Nanobody variants against a VRR-NUC domain-containing protein

The target was a VRR-NUC domain-containing protein from unclassified Caudoviricetes.

Target sequence: MKLTLKTCLARADELGIEIYGDIKKRGKTNAEDGELATFHQWVVYNYPHLAPMCFHPANEWRPDNNTTSFSHYNKMISKGYMPRLADWICLGANGAPPLLIEMKKENIQESIASAKRKQHFIDQCELLHRQQSLGSVVCIALGAEAAKTAFKEYINEYGKS

Starting nanobody, numbered sequentially along the chain: QVQLQESGGGLVQPGGSLRLSCAASGFTIDDYRMSWVRQAPGEGREWVSSIRSDSGTTYYADSVKGRFTIARDNVKNTLYLLMDSLKSDDTAVYYCARGGFRGNLEAIQYWGQGTQVTVSS

All structures here were modeled, and every binding effect drawn from them is a prediction, not a measurement.

1. Y59K and G100K were made in the starting nanobody, the first baseline. In CDR2, Tyr59 had rested against target Glu18 and hydrogen-bonded to the Ile19 backbone; in CDR3, the Gly100 backbone had bonded to target Glu157. The predicted effect was strongly negative. No reliable binding mode emerged, suggesting that adding positive charge near acidic residues was not enough.

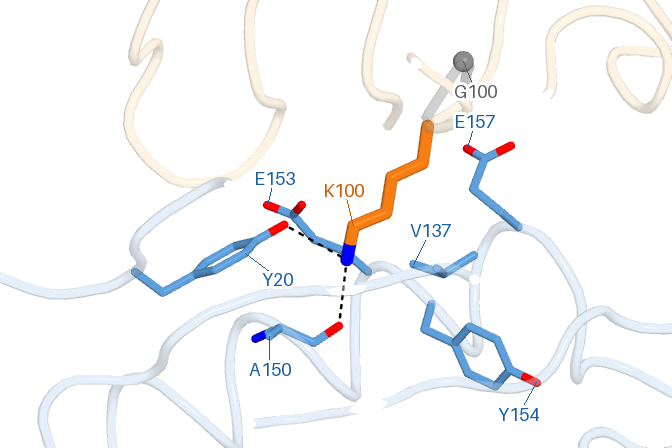
G100K near target Tyr20, Glu153 and Glu157, with the old residue gray, the new one orange and target residues blue. Each close-up shows one of several predicted models, with close polar atoms joined by dashes; a bond that most other predictions lack is treated as absent in the text.

2. This mutant combined R33V, Y59N, G100Y and G103T. Arg33 in CDR1 had formed salt bridges with target Glu18 and Glu153 and a hydrogen bond with Tyr20. Binder Tyr59 and Gly100 had the contacts above, and Gly103 had grazed target Gln132 and Gly135. The prediction was negative. In a shifted pose, Val33 and Tyr100 lay against target Glu153 and Val137, while Asn59 and Thr103 bonded to target Glu18 and Gln132. These contacts probably could not offset losing Arg33's salt bridges and part of binder Phe101's packing.

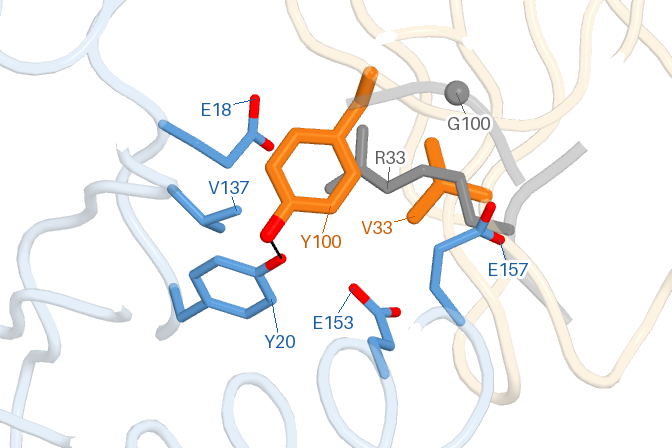
G100Y and R33V with target Glu18, Val137 and Glu153.

3. R52M, G99W, R102W and Q109D came together. Arg52 had paired with target Glu18, bonded to the Ile19 backbone and touched Tyr20 and Glu153. Arg102 had leaned on target Gly16, while Gly99 and Gln109 had brushed target Glu157 and Lys160. The computed effect was strongly negative, with no dependable pose. Lost polar bonds or the bulky tryptophans may have been responsible.

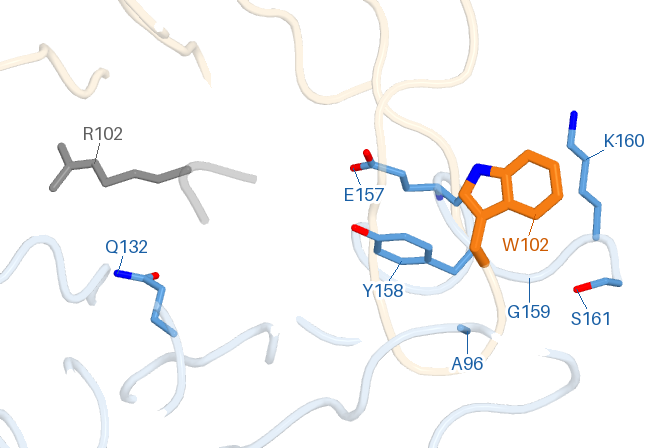
R102W overlaid on the baseline pose, near target Gln132 and Tyr158.

4. E106D and A107G shortened neighboring CDR3 residues. Glu106 had lacked a stable contact, and Ala107 had rested on target Tyr158. The predicted effect was strongly positive, and this mutant became the baseline. The Gly107 backbone and binder Asn104 now hydrogen-bonded to target Tyr158, which Asp106 only grazed. The binder's Ile108 backbone bonded to target Glu157, though its Asp31 lost a bond to target Asn156. Smaller residues plausibly let the loop settle closer to this helix.

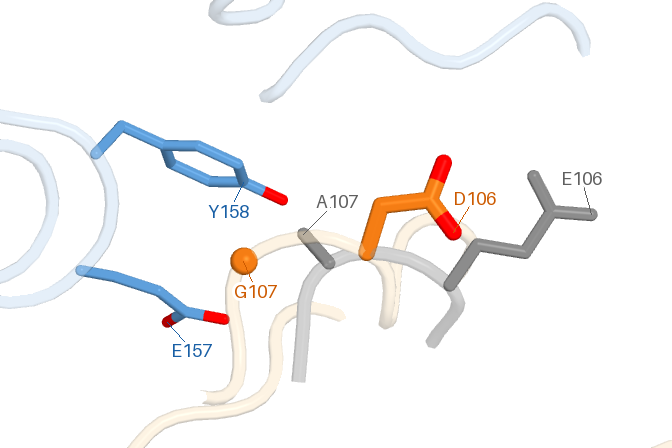
A107G and E106D beside target Glu157 and Tyr158.

5. Next came R33F, Y59D, F101Y and I108T. Arg33 and Tyr59 had shared target Glu18, and the Ile108 backbone had bonded to target Glu157. Phe101 had nestled among target Val137, Glu153, Tyr154, Glu157 and Tyr158. The prediction was strongly negative, and the binder could not be placed reliably. Removing a positive charge and adding a negative one near target Glu18 probably contributed.

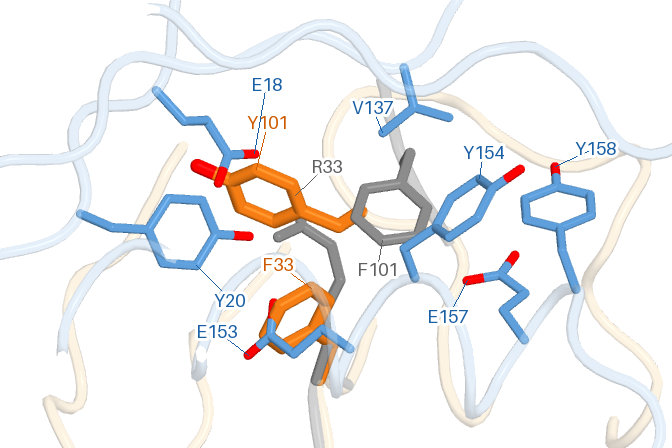
F101Y and R33F overlaid on the baseline pose, with target Glu18, Val137 and Tyr154.

6. N104S and G107I replaced two residues that had bonded to target Tyr158, with Asn104 also reaching the target's Gly135 backbone. A strongly negative effect was predicted, without a trustworthy pose. Branched isoleucine may have blocked the close approach that glycine allowed.

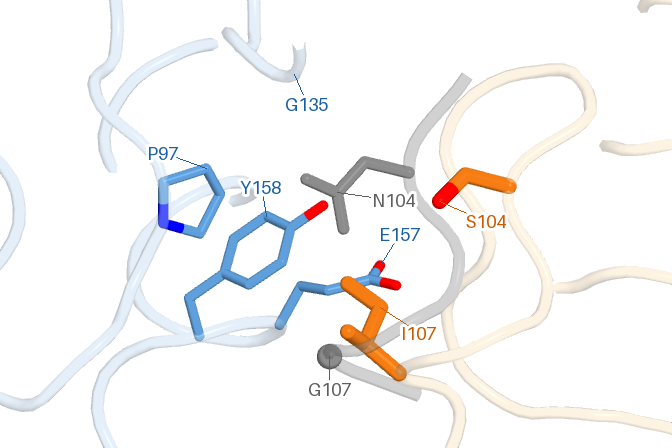
N104S and G107I near target Gly135 and Tyr158.

7. This mutant carried R33E, G99L, N104H and I108L. Arg33 had bridged target Glu18 and Glu153, Asn104 had bonded to target Gly135 and Tyr158, and Gly99 and Ile108 had met target Glu157. The modeled effect was strongly negative. No convincing complex formed, possibly because the two target glutamates repelled binder Glu33.

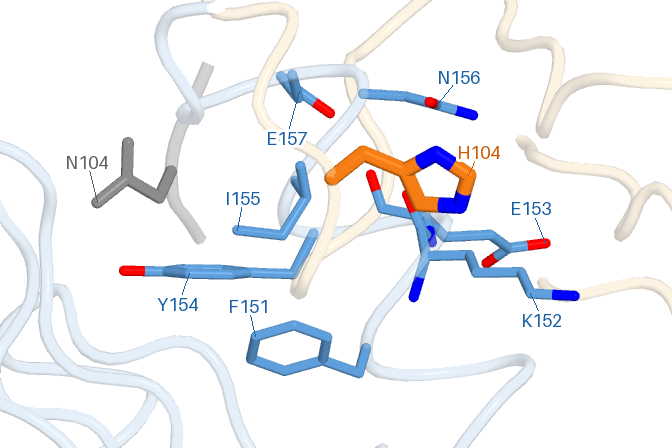
N104H overlaid on the baseline pose, along the target stretch from Phe151 to Glu157.

8. R52Q, S53L and Y59N in CDR2 accompanied N104I. Arg52 and Tyr59 had engaged target Glu18 and Ile19, Ser53 had bonded to target Glu153, and Asn104 to target Gly135 and Tyr158. The predicted effect was positive, and all four substitutions entered the baseline. Gln52 and Asn59 hydrogen-bonded to target Glu18, with Gln52 keeping the backbone bond to target Ile19. Leu53 spread across target Thr149, Lys152 and Glu153, and Ile104 covered target Gly135, Ser136 and Val137. Neutral amides apparently suited the glutamate, but no single substitution could be credited.

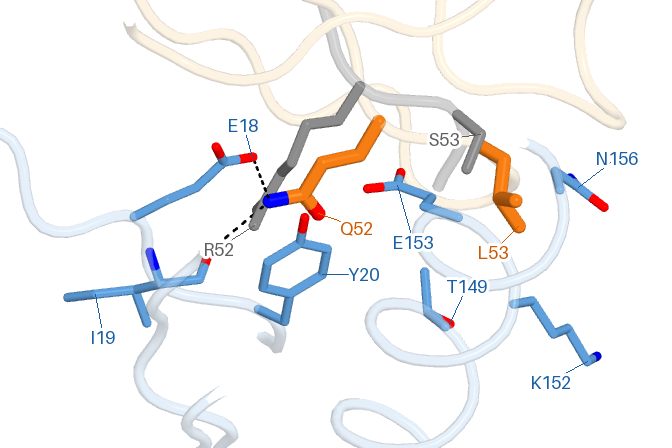
R52Q and S53L with target Glu18, Ile19, Lys152 and Glu153.

9. R33N, G100Y, R102Y and D106W were tested together. Arg33 had held its salt bridges, while Gly100, Arg102 and Asp106 had bonded to target Glu157, Gly16 and Tyr158, respectively. The prediction came out strongly negative, leaving the pose uncertain. Losing two arginines while crowding CDR3 with aromatic rings was a plausible cause.

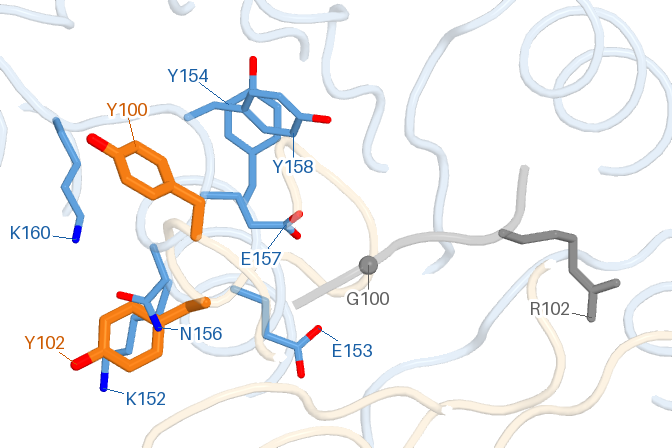
R102Y and G100Y overlaid on the baseline pose, near target Glu153, Glu157 and Tyr158.

10. L53S, I104N and D106E restored starting residues, alongside L105I. Leu53 had lain against the target helix at Glu153, Ile104 against target Gly135 to Val137, and Asp106 had bonded to target Tyr158; Leu105 had no lasting contact. The predicted effect was neutral, and the baseline stayed. Ser53 and Asn104 bonded to target Glu153 and Gly135, perhaps compensating for reduced packing. Glu106 skimmed target Tyr158, and Ile105 remained unengaged. This suggested that the earlier gains owed more to A107G and to R52Q, Y59N or both.

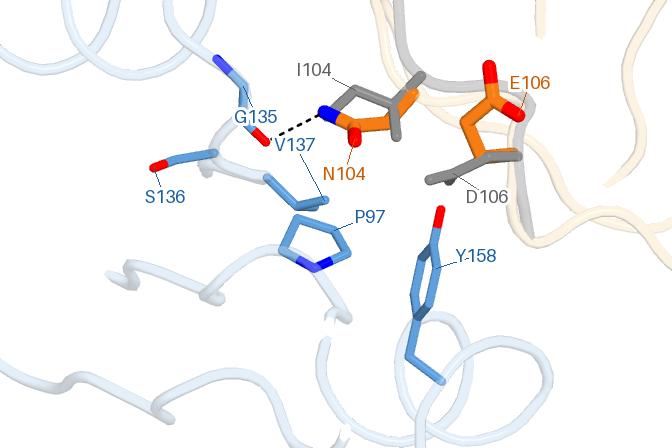
I104N and D106E with target Pro97, Gly135, Val137 and Tyr158.

11. Q52Y and N59H exchanged the two amides bonded to target Glu18; Gln52 had also contacted target Ile19, Tyr20 and Glu153. The computed effect was strongly negative, and no reliable pose remained. The rigid rings may have been unable to reproduce the amides' hydrogen-bond geometry.

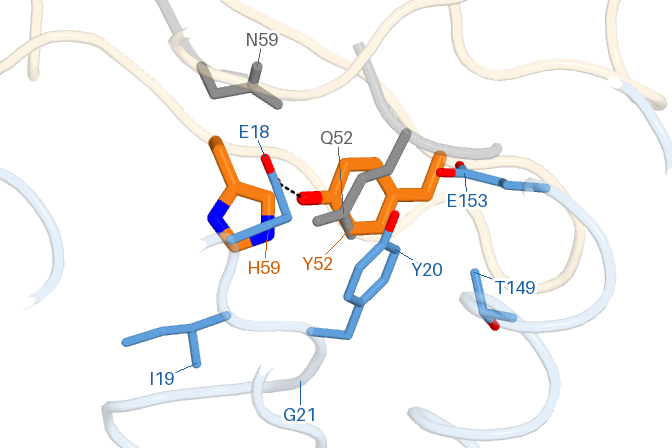
Q52Y and N59H beside target Glu18, Ile19 and Tyr20.

12. Y32W, Q52D, R102Q and G107A altered residues that had contacted target Asn156, Glu18, Gly16 and Tyr158, respectively. Modeling gave a strongly negative effect and no settled pose. Asp52 may have been repelled by target Glu18, and Ala107 may have hindered the loop's close approach.

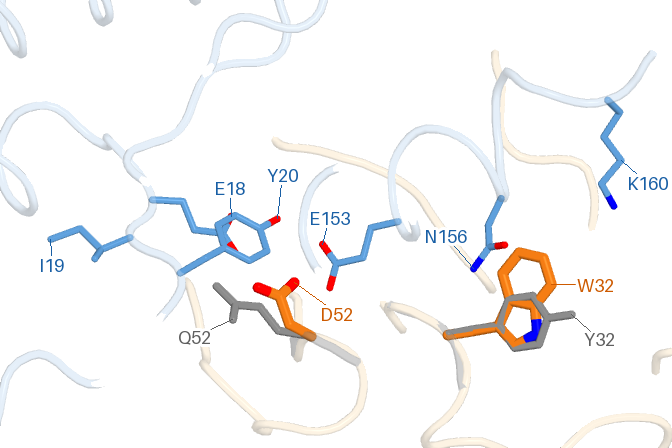
Q52D and Y32W overlaid on the baseline pose, with target Glu18, Glu153 and Asn156.

13. F101Y was combined with I104N, D106E and Q109D. Phe101 had occupied the site between target Val137 and Tyr154, with binder Ile104 also on Val137. Asp106 had bonded to target Tyr158, and Gln109 had grazed target Glu157 and Lys160. The predicted effect was negative. Tyr101 bonded to the target's Tyr154 backbone, Asn104 bonded to target Tyr158, and Asp109 paired with target Lys160. However, Tyr101 packed less extensively, and binder Asn59, Arg102 and residue 106 lost hydrogen bonds. Since I104N and D106E had been tolerated in mutant 10, F101Y or Q109D seemed the likelier cause.

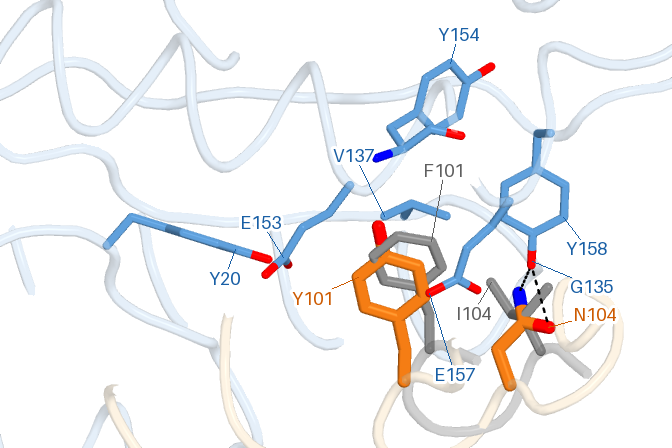
F101Y and I104N among target Val137, Tyr154 and Tyr158.

14. The substitutions were D31R, L53S, R102H and D106W. Asp31 had brushed target Asn156, Leu53 had covered target Thr149, Lys152 and Glu153, and Arg102 and Asp106 had bonded to target Gly16 and Tyr158. A negative effect was predicted. Arg31 stayed peripheral, Ser53 bonded to target Glu153, and His102 moved to target Gln132. Trp106 lay on target Ala96, Pro97 and Tyr158, while binder Gly107 lost its backbone bond. The added packing probably did not repay CDR3's lost hydrogen bonds.

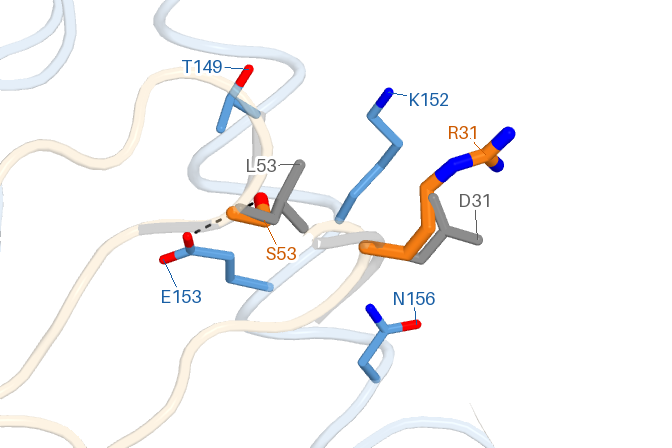
L53S and D31R near target Lys152, Glu153 and Asn156.

15. L53A, N59Y, F101Y and Q109E made up this mutant. Leu53 and Phe101 had packed against the target's Glu153 helix, Asn59 had bonded to target Glu18, and Gln109 had skimmed target Glu157 and Lys160. The prediction was strongly negative. The binder shifted, leaving Tyr101 bonded to target Asp13 and the other new residues without stable contacts. The added hydroxyl may have suited the original site poorly, although the contacts did not explain the shift.

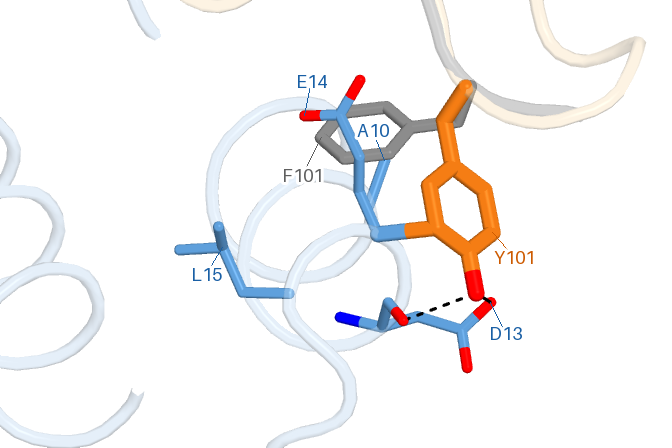
F101Y near target Asp13 and Glu14, with the baseline binder overlaid on the mutant's pose.

16. D31Y and L53H replaced Asp31, which had grazed target Asn156, and Leu53, which had rested on target Thr149, Lys152 and Glu153. The predicted effect was strongly negative, with no credible pose. Either ring might have crowded the helix, but the cause remained unresolved.

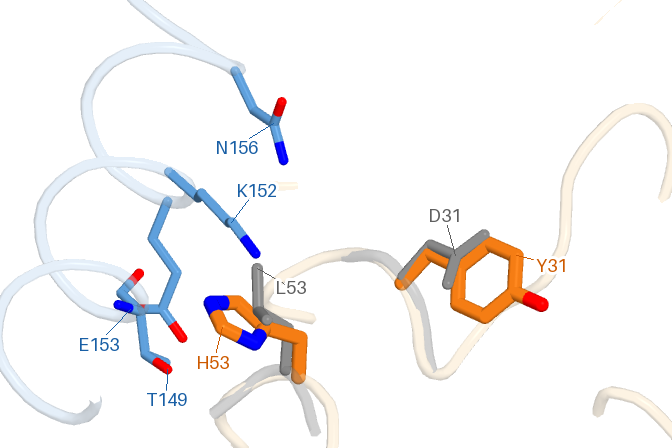
L53H and D31Y overlaid on the baseline pose, with target Thr149, Glu153 and Asn156.

The best design was mutant 8, carrying R52Q, S53L, Y59N, N104I, E106D and A107G. Relative to the start, the predicted effect was strongly positive, and the interface was modeled with confidence.

Final sequence: QVQLQESGGGLVQPGGSLRLSCAASGFTIDDYRMSWVRQAPGEGREWVSSIQLDSGTTNYADSVKGRFTIARDNVKNTLYLLMDSLKSDDTAVYYCARGGFRGILDGIQYWGQGTQVTVSS

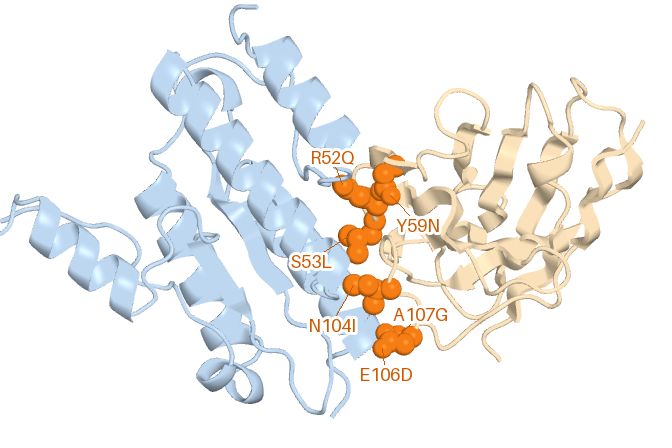
The final complex, with the target pale blue, the binder pale orange and side chains differing from the start as orange spheres.

The predictions favored a binder with Arg33 bridging target Glu18 and Glu153, and the amides Gln52 and Asn59 hydrogen-bonding to that same Glu18. In CDR3 they favored Phe101 between target Val137 and the helix, Gly100 and Gly107 making backbone bonds to target Glu157 and Tyr158, and Arg102 against target Gly16. Binder Tyr32 and Lys65 added contacts with target Asn156 and Asp13. Binder positions 53, 104 and 106 accepted either leucine, isoleucine and aspartate or serine, asparagine and glutamate. The predictions disfavored mutants that replaced Arg33, put acids opposite target Glu18, enlarged the CDR3 glycines or introduced aromatic side chains, though every such substitution was tested alongside others.